Side-chain swaps in a minibinder against a META domain-containing protein

The target is a META domain-containing protein from Draconibacterium.

Target sequence: MKRAKLILFFVLSGLLFNACNDDCDCNGQMLGQWEIADFVSVESSTYPKDDNYSPLIEFNRDSTYDLALDVNVCGGEYSLSSTDSISISSAGCTKICCDSEFSKKITTMLPRISTWSINGDELRLTVDGWGWINLNRVSK

The binder to be modified is a 65-residue minibinder.

Starting sequence: QEYPFSDFPPAFRRRIARILARFIRRHGEPADEDNPFTFENGDDRNEYVVYAKDGELYVTVEPKQ

Modelled complex:
Amino acid sequence: MKRAKLILFFVLSGLLFNACNDDCDCNGQMLGQWEIADFVSVESSTYPKDDNYSPLIEFNRDSTYDLALDVNVCGGEYSLSSTDSISISSAGCTKICCDSEFSKKITTMLPRISTWSINGDELRLTVDGWGWINLNRVSK
Amino acid sequence: QEYPFSDFPPAFRRRIARILARFIRRHGEPADEDNPFTFENGDDRNEYVVYAKDGELYVTVEPKQ
């Protein structure tokens, strides 16, 4: 508990004190770099993944993300709310030929992701009505 | 048309600088007039061509193709 630094106004004293324990723990687990392993949807066979490269996404403490595709690099913002909700902004990317169709598809799906779940070193990002993206934590 | 990078809002400058630094680190190539850096922002209709010239950063704004 870190209430001792709430000097400014009493709005933080006590009222918000007990509300966020579980959410705070969950938010910390997403930080760091993840390798995008595949996705599961009706579109999976349309966008086959190249075994030679896996896109990397990093979630940063300042609420930004970084995404490394086959050639291009991208970035944007994300936010977490409630226990398992996530919102990811559309990426801004370099424009160099050429990323794989798999990587381009992943990039277009980012803003549609709504929920996350973590089991150890495995992260799942779910798009309601479409499927999910499987990610593995990059070395600890 | 070419604009000084400093003419852009601070949030835009921070996003571009972050992406450019990661690109240079990954590929080892500087952004200059011979190797300009093209950035496409998913939320607007422009492409931004960024490069160093005479020790300063510049941006050329072009409509997306």

The target site includes strand residues T64, D66 to A68, V73 to E77 and G92 to T94, together with loop residues such as D62, L69 to N72, K95 and I96. All structures here are computed, and the effect of each swap is inferred from a predicted interface rather than measured. Each mutant is made from, and compared with, the baseline, meaning the best design so far. The first baseline is the starting design, which the prediction cannot place reliably on the target.

1. The binder bearing N41H/E47D is predicted to stick to the target better than the baseline. H41, on the binder's second strand, only grazes target G92, and D47, on the third, makes no lasting contact. These sparse contacts do not explain the gain, and neither swap can be credited alone. Both are carried forward.

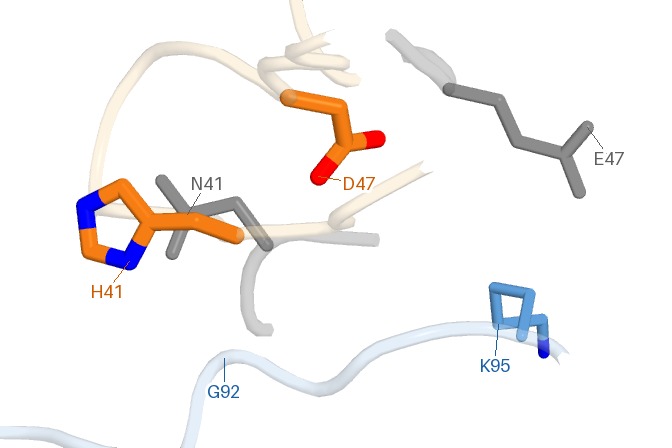
N41H/E47D near target G92 and K95, with old side chains in gray, new ones in orange and target residues in blue. The close-ups each come from a single predicted structure, whose polar contacts are dashed; the text goes by what most predictions agree on, which may be fewer bonds.

2. All told, the R26G/F37L mutant is predicted to bind much more weakly. In the baseline, R26 on the binder's first helix hydrogen-bonds to the backbone of target L69, D70 and N72, while F37 on the second strand rests against target T94. Glycine removes those donors and tends to destabilize helices, and leucine offers less surface than an aromatic ring. Either could explain why the mutant finds no reliable pose.

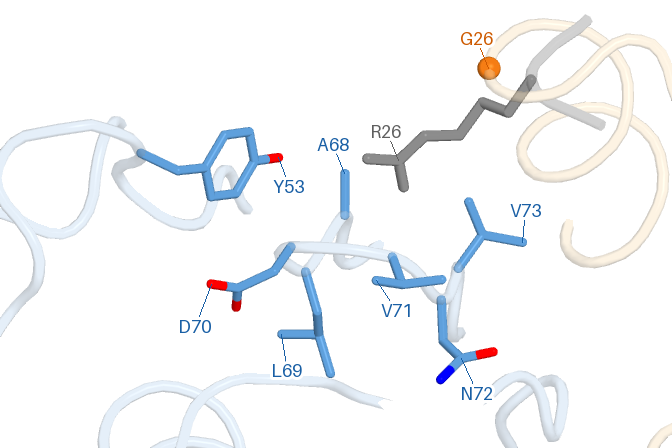
R26G, overlaid on the earlier pose, beside target L69 to V73.

3. Carrying R26K, the binder is impaired in predicted binding relative to the baseline. Its placement becomes uncertain even though the positive charge remains. In this background, lysine's single amino group may be a poor substitute for a guanidinium group that reaches three backbone sites on the target loop.

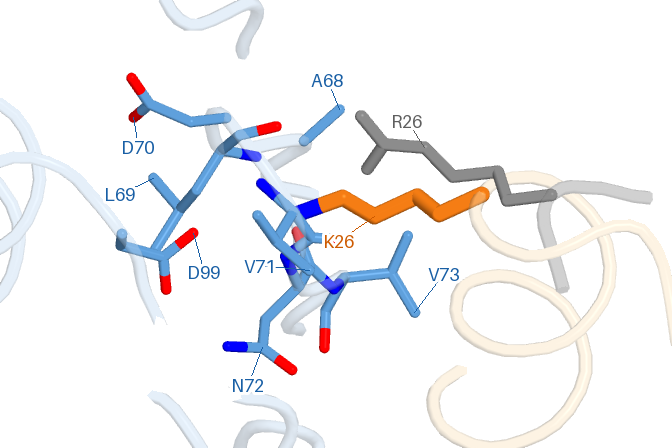
R26K, overlaid on the earlier pose, beside target L69 to V73.

4. Introduced into this binder, F23V/E40A is a large setback for predicted binding. No dependable pose remains. In the baseline, the binder's helical F23 lies against target T94 and I96, and its strand residue E40 forms backbone hydrogen bonding with target C93 and a salt bridge with K95. Valine shrinks the hydrophobic contact, while alanine could keep the backbone pairing but not the charge. Their shares of the loss cannot be separated.

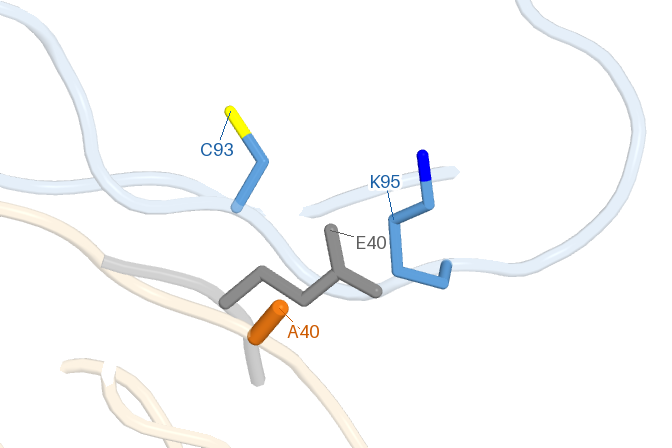
E40A, overlaid on the earlier pose, with target C93 and K95.

5. The binder bearing F23W is expected to hold the target far less well than the baseline. Tryptophan is aromatic like the phenylalanine it replaces, yet the model can no longer dock the binder with confidence. The space beside target T94 and I96 probably suits a single ring better than a bulkier double one.

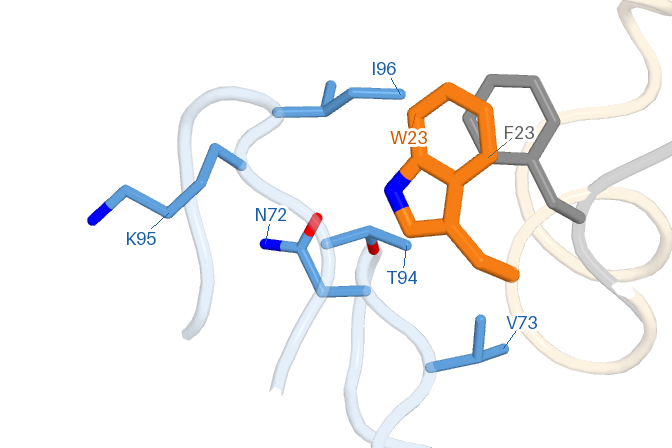
F23W, overlaid on the earlier pose, near target T94 and I96.

6. Overall, the F39Y mutant binds more strongly in the prediction. On the binder's second strand, F39 covers target G92, C93 and T94, and tyrosine retains the first two contacts. The ring still suits the exposed surface at a glycine, but no hydrogen bond appears for the added hydroxyl, so the contacts leave the gain unexplained. F39Y joins the baseline.

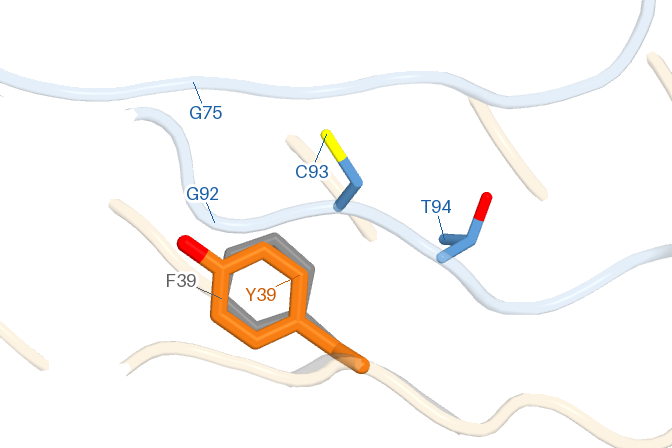
F39Y beside target G92, C93 and T94.

7. With Y39H, the binder is severely impaired in modelled binding. The tyrosine's packing against target G92 and C93 gives way to an uncertain pose. Since phenylalanine and tyrosine both serve here, histidine's ring is probably too small or too polar.

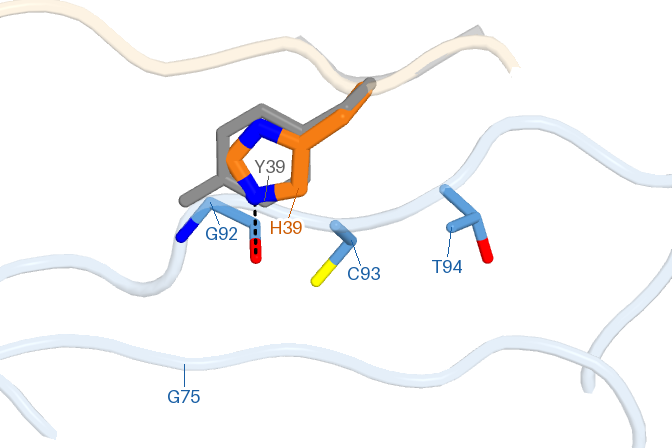
Y39H with target G92, C93 and T94.

8. The pair I19Q/R22K is a major setback for predicted binding. Both positions lie on the binder's first helix. I19 nestles against target V73 and C74, while R22 touches V73, forms a salt bridge with D66 and hydrogen-bonds to the backbone of L67 and C74. Glutamine brings polarity to a hydrophobic patch, and lysine has fewer donors than arginine. Either may account for the lack of a trustworthy pose.

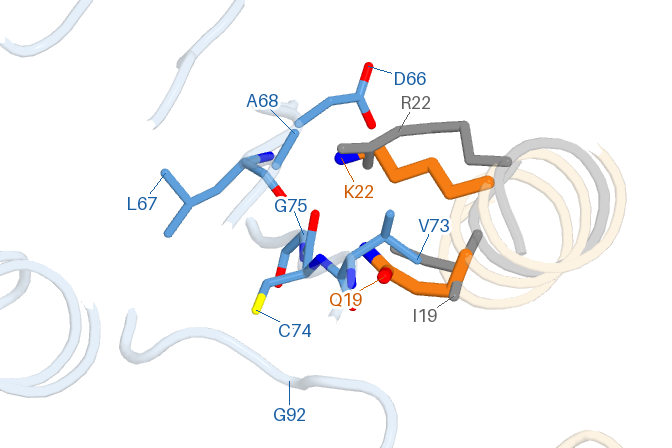
I19Q/R22K, overlaid on the earlier pose, near target D66, L67, V73 and C74.

9. The binder bearing R26Y is predicted to stick far worse than the baseline. In the current baseline, R26 bonds to the backbone of target L69, V71 and N72 and leans on V73. The mutant has no settled placement, suggesting that a rigid, neutral ring cannot replace a flexible, charged donor at this loop.

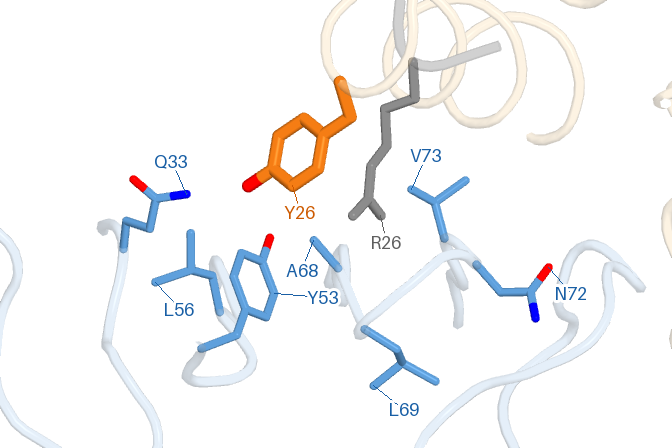
R26Y near target L69, N72 and V73.

10. All told, the A17R/R26K mutant is predicted to bind more strongly. K26 hydrogen-bonds to the backbone of target L69 and D70 and touches V71, replacing the arginine's contacts, while binder F23 loses its contact with target T94. Position 17, on the same helix, makes no persistent contact before or after. R26K alone fared worse in mutant 3, so the difference could reflect A17R, the intervening F39Y or both. The two swaps are retained.

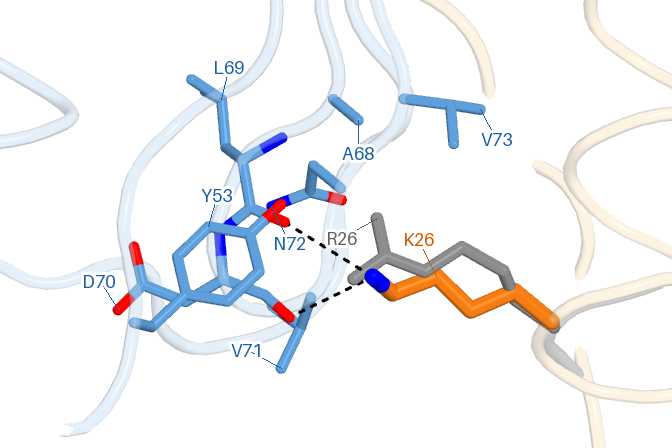
R26K beside target L69, D70 and V71.

11. Carrying T38I, the binder is improved in computed binding. Old and new residues, on the second strand, both pair with the backbone of target K95 and pack against that residue. Isoleucine keeps threonine's strand-favoring branched shape and may better match the lysine's hydrocarbon stem, although the contacts themselves are unchanged. T38I enters the baseline.

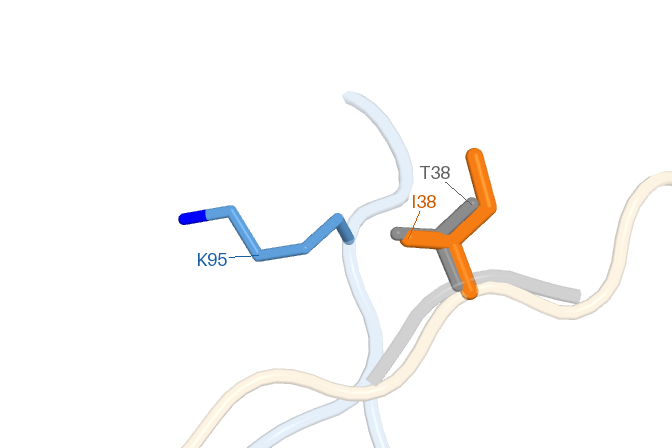
T38I beside target K95.

12. Introduced into this binder, R15Q is a setback for predicted binding. The helical R15 only brushes target G76 and E77, whereas glutamine hydrogen-bonds to the G76 backbone. The pose shifts, however. Binder R22 gains a salt bridge with target E58 and binder Y39 a bond to the target G75 backbone, but R22 loses its bonds to target L67 and C74. The new interactions apparently do not repay that loss.

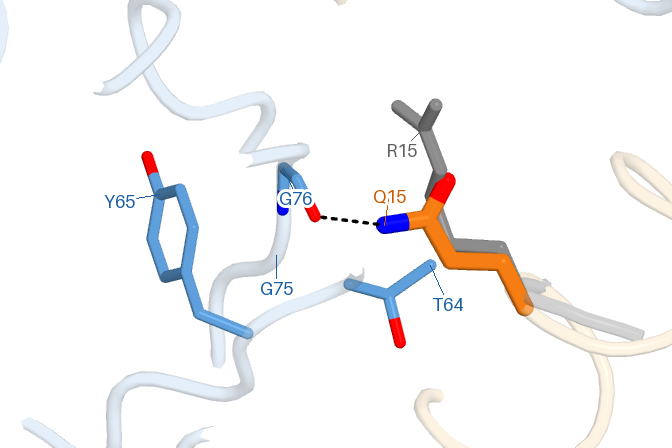
R15Q near target G75 and G76, with the old binder overlaid on the new pose.

13. The binder bearing R15Q/G42P is expected to stick much less well than the baseline. Q15 now bonds to the backbone of target G75, and P42, replacing a second-strand glycine with no stable contact, meets target S90, A91 and G92. Salt bridges form from binder R22 to target E58 and from binder D47 to target K95. Yet R22 again loses both backbone bonds, and binder H27 leaves target I96. The drop exceeds that of R15Q alone, which implicates the proline.

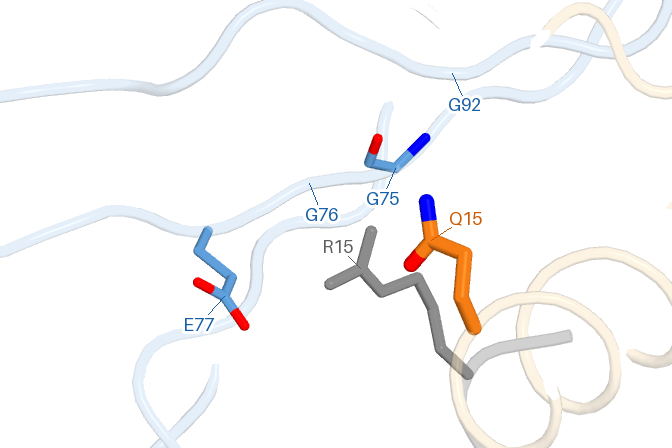
R15Q near target G75, G76 and E77.

14. Overall, the R22A/E29R mutant binds far more weakly in the model. A22 still touches target V73 but cannot form the D66 salt bridge or the backbone bonds to L67 and C74. Binder Y39 also loses the contact it makes with target T94 in this baseline. Position 29, in a binder loop, has no regular contact in either form, so R22A is the likelier cause, though it is not tested alone.

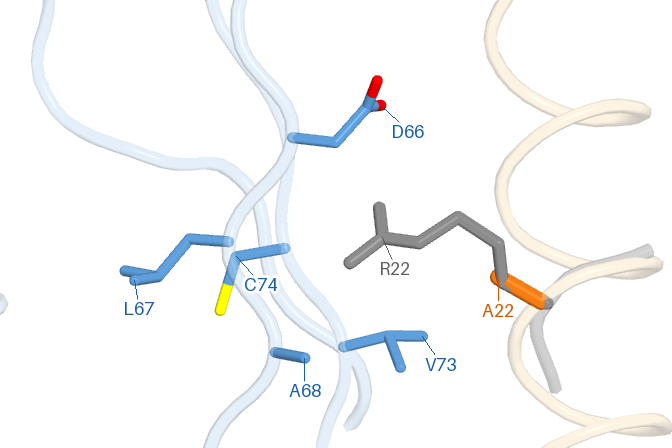
R22A with target D66, L67, V73 and C74.

15. With R14K/Y39P, the binder is greatly impaired in predicted binding. Its position on the target is no longer well defined. The helical R14 has no sustained target contact, whereas Y39 covers target G92 to T94. Proline removes that ring and may distort the strand between binder I38 and E40, both paired with the target backbone, making Y39P the more plausible culprit.

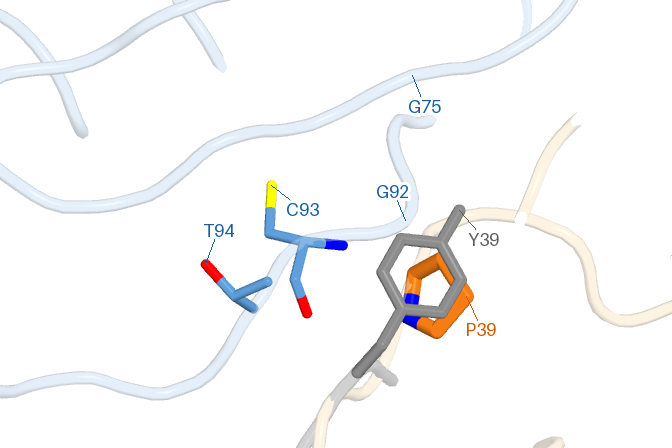
Y39P, overlaid on the earlier pose, beside target G92 to T94.

16. On its own, G42P is a large setback for predicted binding. Unlike glycine, proline touches target S90 to G92, and binder K26 and D47 gain contacts with target V73 and K95, respectively. As in mutant 13, though, binder R22 loses its bonds to target L67 and C74, and binder H27 parts from target I96. The rigid proline probably disturbs how helix and strand fit the site together.

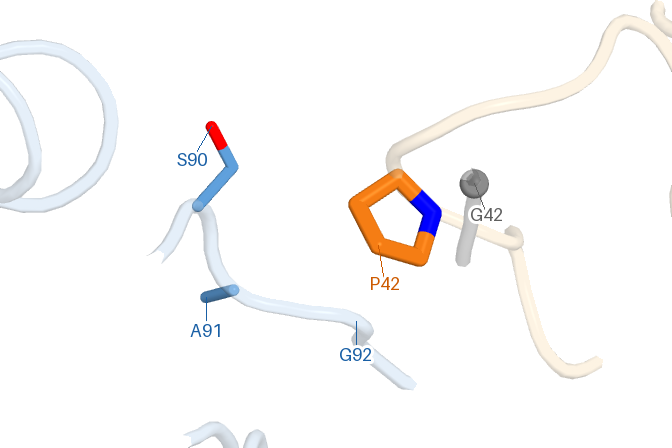
G42P beside target S90, A91 and G92.

The best design is mutant 11, which carries A17R/R26K/T38I/F39Y/N41H/E47D. It has a confidently modelled interface and is predicted to bind far better than the starting design.

Final sequence: QEYPFSDFPPAFRRRIRRILARFIRKHGEPADEDNPFIYEHGDDRNDYVVYAKDGELYVTVEPKQ

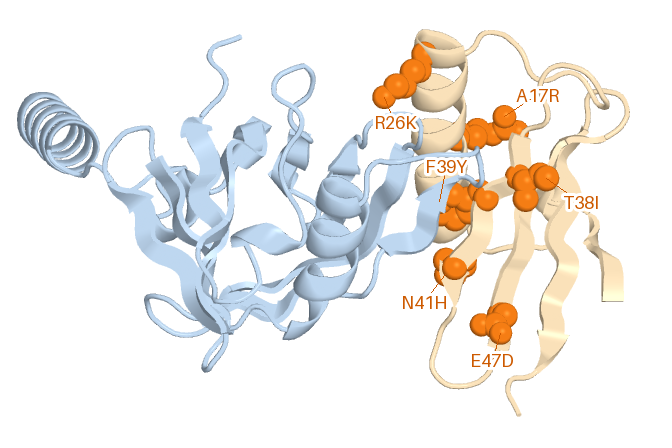
The final complex, with the target in pale blue, the binder in pale orange and side chains that differ from the start as orange spheres.

The predictions favor a binder that engages this target with both a helix and a strand. On the helix, arginine at 22 ties target D66 to the backbone of L67 and C74, and a long, positive donor at 26 meets the L69 to N72 loop, with lysine favored only in the later background. Hydrophobic I19 and F23 cover target V73, C74 and I96. Binder R18 reaches target D62 and T64, and binder H27 meets target V71 and I96, though neither is tested by a swap.

On the strand, the predictions favor backbone pairing from positions 38 and 40 to target K95 and C93, with isoleucine and glutamate against the lysine side chain. F37 rests on target T94, and position 39 prefers a six-membered aromatic ring, best as tyrosine. They disfavor proline in this strand, histidine at 39, tryptophan at 23, tyrosine at 26 and glutamine at 15. Added contacts are no guarantee of better predicted binding, since every mutant that gives up R22's backbone hydrogen bonds fares worse.